The starting design is a nanobody that sits against a mostly helical surface of the transcriptional repressor NrdR, touching it with all three CDR loops.

Target sequence: MNSVKSGCCKIENTKVIDSRQGSDLRSIRRRRECLTCKKRFTTYERVEEYELVVLKKNGTIQEFDKSKIMEGMISACQKRNVSLEQIEEVVFLLEKELIDSGRREVPSSEIGDLVIKNLYEIDKVAYIRFASVYRSFDNLEEFSEELKFLIKKS

Starting nanobody: EVQLVESGGGLVQPGGSLRLSCAASGFDFEMSVMSWVRQAPGKGLEWIGRIVTPRITNYNPSLKSLVTISRDNSKNTLYLQMNSLRAEDTATYYCAKVKPNFFFIDDDIEYDYWGQGTTVTVSS

Here is the predicted structure of the unmutated complex.
Amino acid sequence: MNSVKSGCCKIENTKVIDSRQGSDLRSIRRRRECLTCKKRFTTYERVEEYELVVLKKNGTIQEFDKSKIMEGMISACQKRNVSLEQIEEVVFLLEKELIDSGRREVPSSEIGDLVIKNLYEIDKVAYIRFASVYRSFDNLEEFSEELKFLIKKS
Amino acid sequence: EVQLVESGGGLVQPGGSLRLSCAASGFDFEMSVMSWVRQAPGKGLEWIGRIVTPRITNYNPSLKSLVTISRDNSKNTLYLQMNSLRAEDTATYYCAKVKPNFFFIDDDIEYDYWGQGTTVTVSS
């Protein structure tokens, strides 16, 4: 390996002389001193963030917007005994899972699958409401089979 | 019967502030997504923003610095705070209920109920 790193003030050629939590509470502010020239400077360490995009069924791409997931879940849970806080917590966890995956692009169908998984655990009527739209059942037999499955597992 | 009644409109001087209210009844307000939309004289509808929960809002990027949408679910009331008003903000302001859509990720926003509107005039 013949990677050449030019000299003075590279991170590997510095020492940390002070570390503090950054003012945004999501970074570490460090004062560093170059081991060669003794110049001092500040660096910030934070988790790299990038925009997550959604590939919609119609082929278009849209920036990920957790409020749309929230809207869909609210629609599914209308007139059910499911609190707004329960829905918000699920949306938070879904967002975290998607971000932690490191992916830049996610099909809307995959987001729908994650919503269905969580709704099944929260409220089975809300689940079937969402699933009926999301799965685009092609006939009454498919829909009927899903209902029978839910009834047997209750 | 669903009802949405806006109030708080009127005449205001440029640079002023105004808070509009929308009283909601006849539906589960807390579990409903709500929007503010305006229409200037002789113009089309312009979306201002929407509020999904008290903590989750989305705004028209061109208006984001000028407006704040909030809600008080205990009073079934939606609010629009407007600051630094300009003559171009003269319009009829509507609150609207977003139509429930289970697969909202792939669809555009539609509204199933609208208020009558309240008129705001910004003039010296």

Numbering is sequential along each chain, not an antibody scheme. CDR1 and CDR2 meet the target between Asp65 and Glu88, while CDR3 reaches toward target Ile111, Phe130 and Tyr134. All structures and binding effects here are computed predictions, with no experimental measurements behind them. Each step makes substitutions in the parent sequence, the best nanobody so far.

## Step 1: F104D and D107Q

Binder Phe104 rests on target Lys68 and Gly72, while binder Asp107 has no steady partner. Should F104D with D107Q bind worse than the parent sequence?

Result: Yes, it is predicted to bind worse. No reliable pose emerges. Lost hydrophobic packing is a plausible cause, but the two effects cannot be separated.

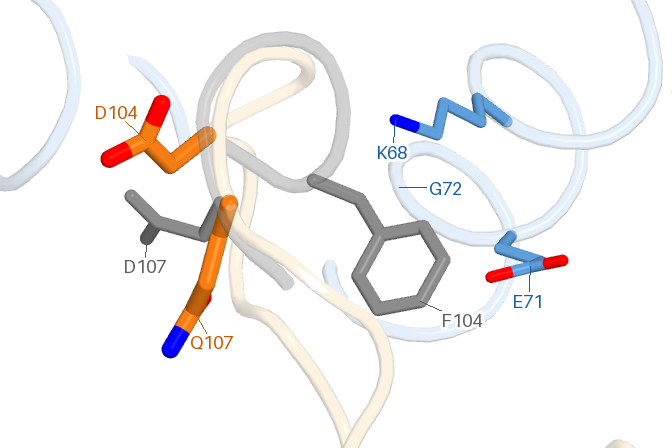
F104D and D107Q near target Lys68, Glu71 and Gly72, with old side chains gray, new ones orange and target residues blue. In every panel, a dashed line is a polar contact in that particular model; the text follows the consensus of the predictions, so the two can differ.

## Step 2: V33Y

Binder Val33, in CDR1, lies against target Glu71. How does V33Y compare with the parent sequence in affinity?

Result: Its predicted affinity falls far short. The nanobody cannot be placed with confidence, perhaps because tyrosine's ring overfills a space suited to valine.

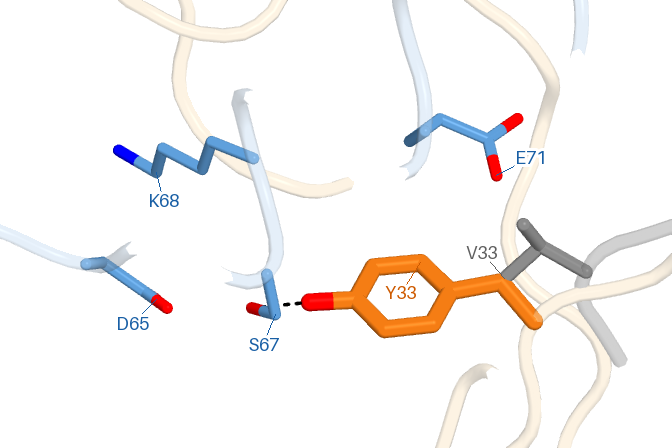
V33Y near target Asp65, Ser67, Lys68 and Glu71.

## Step 3: F103E

Binder Phe103 touches target Val133 and Tyr134. Which binds more tightly, F103E or the parent sequence?

Result: Neither; they look equivalent in the prediction, and the parent sequence stays. Glutamate finds no lasting contact, and binder Ile105 loses its packing. The ring at 103 apparently contributes little.

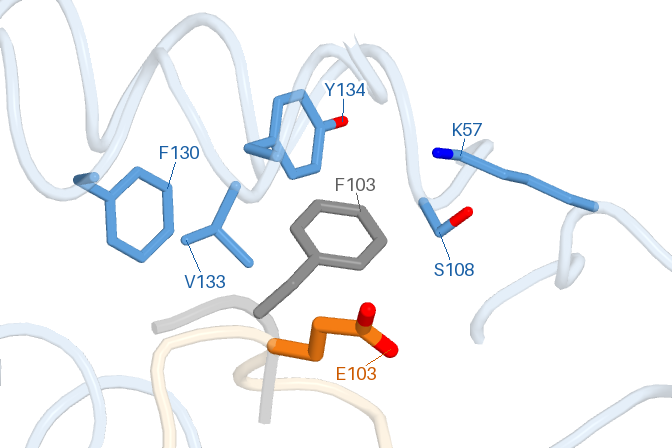
F103E near target Phe130, Val133 and Tyr134.

## Step 4: I105F

Binder Ile105 sits against target Ser108 and Ile111. Would you expect I105F to loosen the nanobody's hold?

Result: No, the modelled hold tightens, and I105F is carried forward. The ring meets target Val54, Gln62, Phe64, Asp65, Lys68, Ile69 and Ile111, while its backbone hydrogen-bonds to target Lys56. Binder Phe104 also gains target Ile111, Gly112 and Val115. The larger side chain probably seats CDR3 more fully on this partly hydrophobic surface.

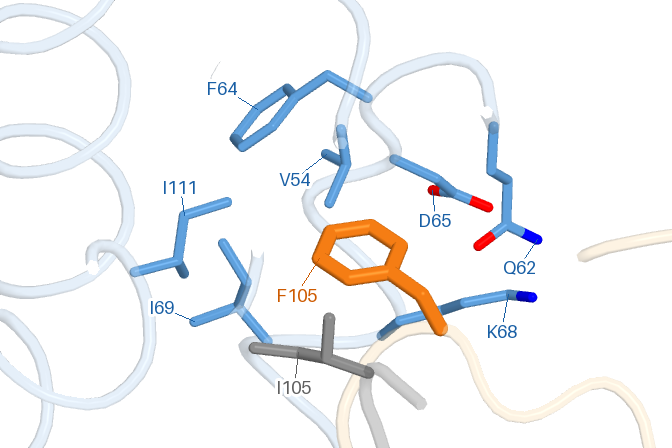
I105F among target Val54, Gln62, Phe64, Ile69 and Ile111.

## Step 5: F104D

Binder Phe104 now nestles among target Ile69, Gly72, Ile111, Gly112, Val115, Phe130 and Tyr134. Does F104D make the nanobody stick better?

Result: No, predicted binding worsens. Aspartate only grazes target Lys56, and binder Phe105 loses some packing. A short, charged side chain probably cannot replace a ring in this oily pocket.

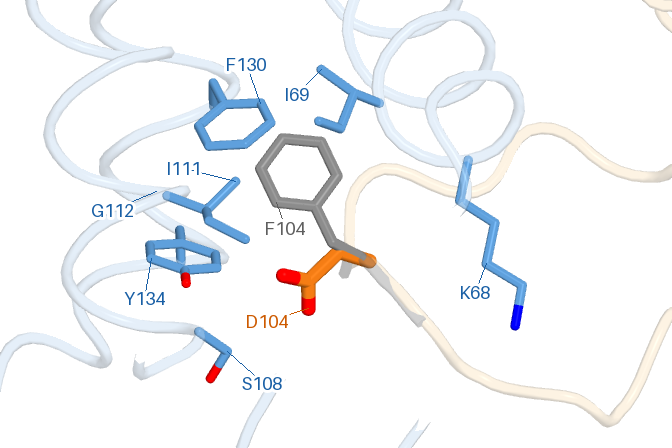
F104D near target Ile69, Ile111, Phe130 and Tyr134.

## Step 6: N58H

Binder Asn58, in CDR2, hydrogen-bonds to target Ser67. What verdict would you give N58H?

Result: Unfavourable; computed binding drops sharply. Histidine may fit that hydrogen bond poorly, but there is no dependable pose to show why.

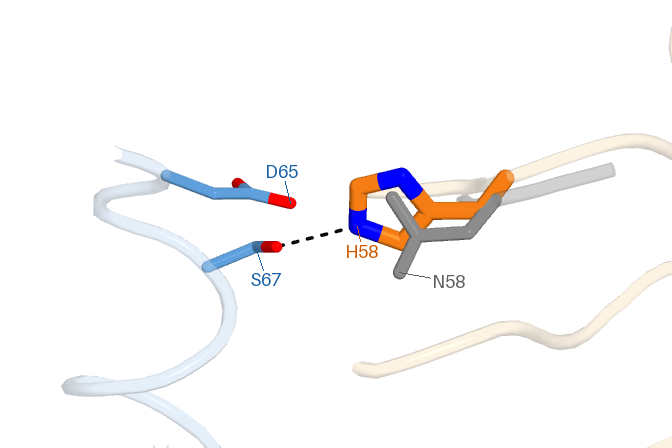
N58H beside target Asp65 and Ser67.

## Step 7: N58R

Binder Asn58 still bonds to target Ser67. Should N58R bind worse than the parent sequence?

Result: No, it is predicted to bind better, and N58R is kept. Arginine lies along target Asp65 and Ser67 and forms a salt bridge with Asp65. Its reach and positive charge likely suit this acidic spot. Binder Asp106 also regains contact with target Lys57.

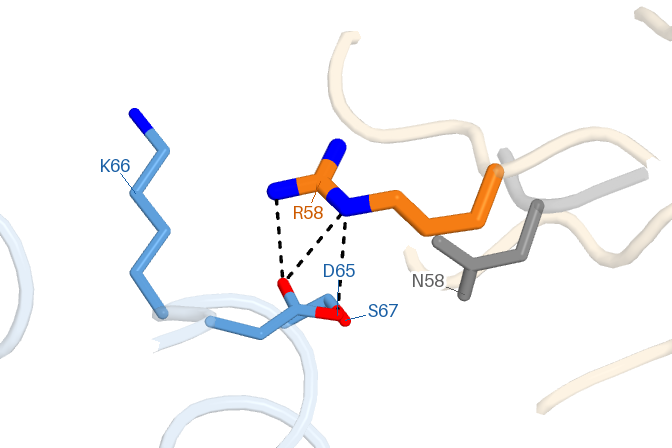
N58R beside target Asp65, Lys66 and Ser67.

## Step 8: I56W and F105D

Binder Ile56 touches target Ser67 and Met70, and binder Phe105 covers a patch including target Val54, Phe64 and Ile111. How does I56W with F105D compare with the parent sequence?

Result: It falls well short in predicted affinity. Tryptophan adds target Lys66 and Val91, while aspartate leaves the hydrophobic patch and contacts target Lys56 and Ser108. Either the lost ring or the added bulk could be responsible.

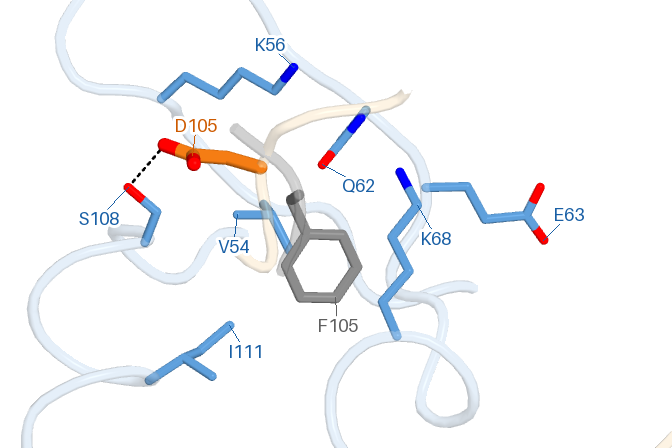
F105D near target Val54, Lys56, Ser108 and Ile111.

## Step 9: R58Y

Binder Arg58 pairs with target Asp65 and touches target Ser67. Which binds more tightly, R58Y or the parent sequence?

Result: The parent sequence, by a wide predicted margin. Tyrosine still touches Ser67 and hydrogen-bonds to Asp65, but a neutral bond seems a poor substitute for the salt bridge. Binder Asp106 also loses its contacts.

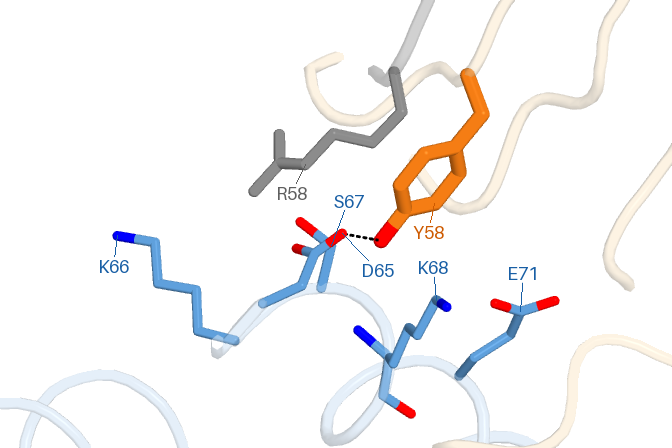
R58Y near target Asp65, Ser67 and Glu71.

## Step 10: R58N and F105S

Binder Arg58 holds target Asp65, and binder Phe105 lies on the patch around target Val54 and Ile111. Would R58N with F105S loosen the hold?

Result: Yes, the modelled hold loosens. Asparagine bonds to target Ser67 again, and serine merely brushes target Lys56 and Lys68. The missing salt bridge and ring probably both matter.

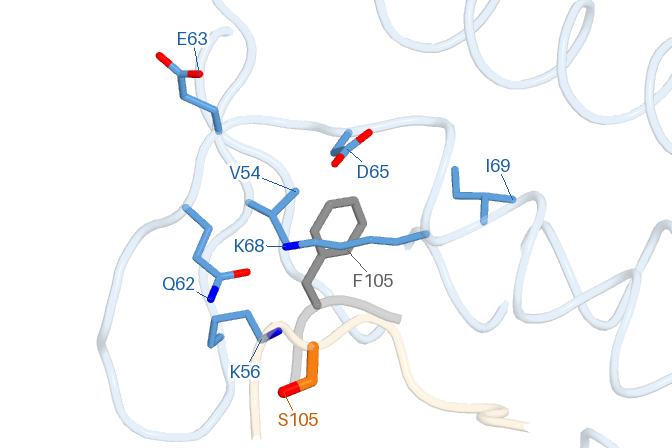
F105S near target Val54, Lys56, Lys68 and Ile69.

## Step 11: R50L and D106F

Binder Arg50 forms salt bridges with target Asp65 and Glu71 and hydrogen-bonds to Ser67. Binder Asp106 bonds to target Ser108 and the Lys57 backbone. Does R50L with D106F improve binding?

Result: No, predicted binding is much worse, with no trustworthy pose. Neither hydrophobic replacement can make those polar bonds, a likely cause, though each one's share is unknown.

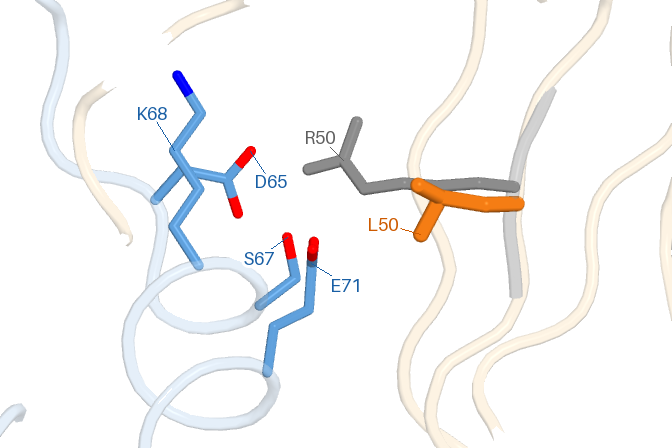
R50L near target Asp65, Ser67, Lys68 and Glu71.

## Step 12: N101G

Binder Asn101 makes a backbone hydrogen bond to target Ser75. What is the verdict on N101G?

Result: Unfavourable; computed binding goes down. The bond survives, yet binder Met31 loses target Ile74, Cys77 and Gln78. The local contact does not explain this; glycine's flexibility may unsettle neighbouring loops.

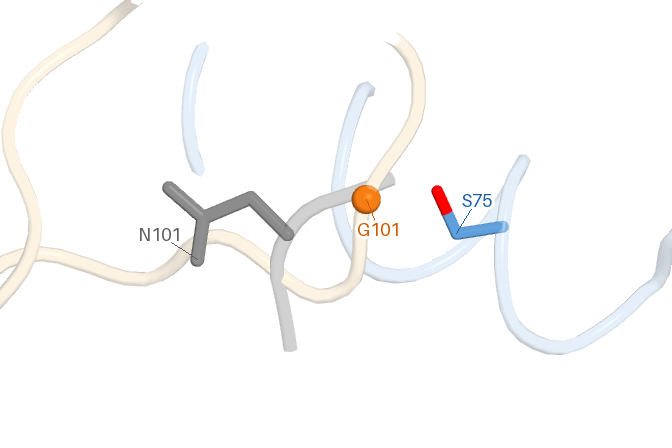
N101G beside target Ser75.

## Step 13: V33Y

Binder Val33 still rests on target Glu71. With I105F and N58R present, should V33Y bind worse than the parent sequence?

Result: Yes, far worse in the prediction, again without a reliable pose. The repeat suggests that room here is limited in both backgrounds.

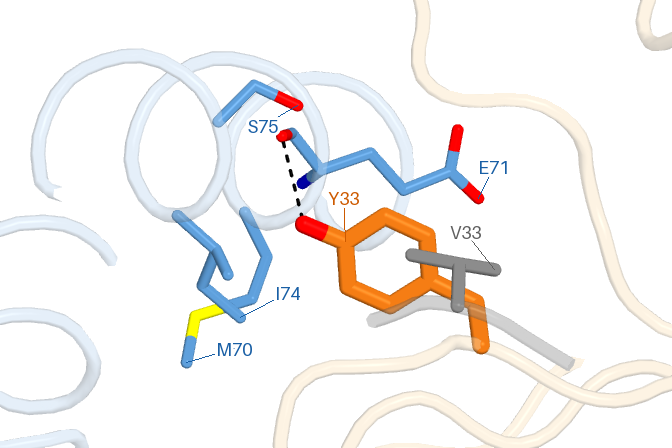
V33Y near target Met70, Glu71, Ile74 and Ser75.

## Step 14: R58T

Binder Arg58 spans target Asp65 and Ser67. How does R58T compare with the parent sequence?

Result: Its expected affinity is far lower. Threonine hydrogen-bonds to Ser67, but the salt bridge disappears, as do the hydrogen bonds of binder Asp106. A short, neutral side chain seems unable to do arginine's job.

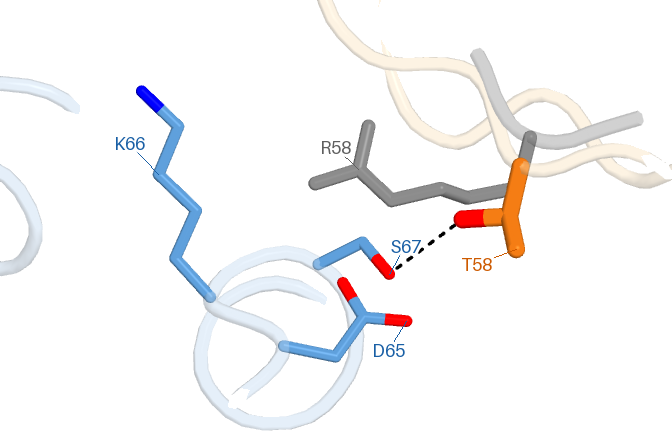
R58T beside target Asp65, Lys66 and Ser67.

## Step 15: F104I and D106S

Binder Phe104 occupies the pocket around target Ile69, Val115 and Phe130, while binder Asp106 bonds to target Lys57 and Ser108. Which binds more tightly, F104I with D106S or the parent sequence?

Result: The variant is predicted to, and both substitutions are kept. Isoleucine meets target Lys68, Ile69 and Phe130, and serine only skims Lys68. Position 104 stays hydrophobic, but the sparser contacts do not explain the gain, and neither substitution can be credited alone.

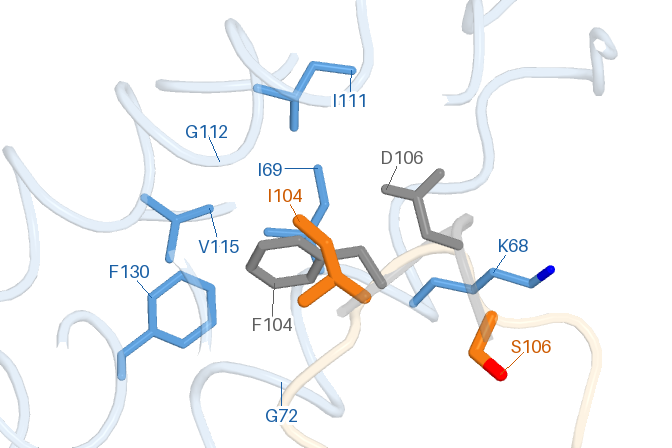
F104I and D106S near target Lys68, Ile69, Val115 and Phe130.

## The best design

The best design carries N58R, F104I, I105F and D106S. It is predicted to bind far better than the start, with moderate confidence in its interface.

Final nanobody: EVQLVESGGGLVQPGGSLRLSCAASGFDFEMSVMSWVRQAPGKGLEWIGRIVTPRITRYNPSLKSLVTISRDNSKNTLYLQMNSLRAEDTATYYCAKVKPNFFIFSDDIEYDYWGQGTTVTVSS

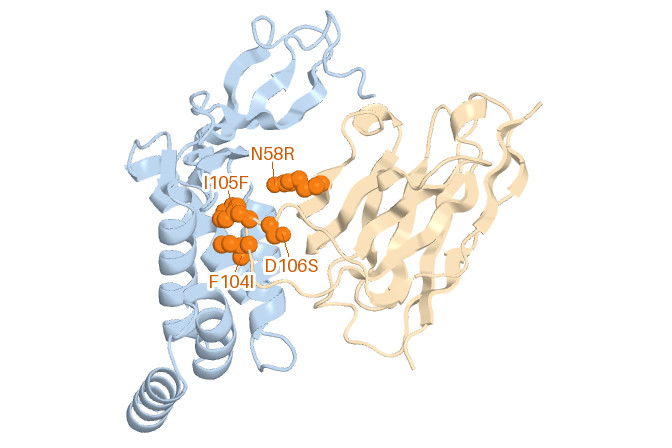
The final complex, with the target pale blue, the binder pale orange and side chains that differ from the start as orange spheres.

## What does this target want?

The predictions favor hydrophobic side chains in CDR3: phenylalanine at 105, against target Val54 and Ile111, and a nonpolar residue at 104, against target Ile69 and Phe130. Isoleucine paired with binder Ser106 does best there, while position 103 tolerates glutamate.

In CDR2 they favor arginine at 58, facing target Asp65. The best design also retains binder Arg50 and Arg55 opposite target Glu71 and Glu88, though neither is tested alone.

They disfavor aspartate at binder position 104, tyrosine at 33, glycine at 101, and histidine, tyrosine or threonine at 58. Small polar residues at 105 also look unhelpful, although that evidence comes only from paired substitutions.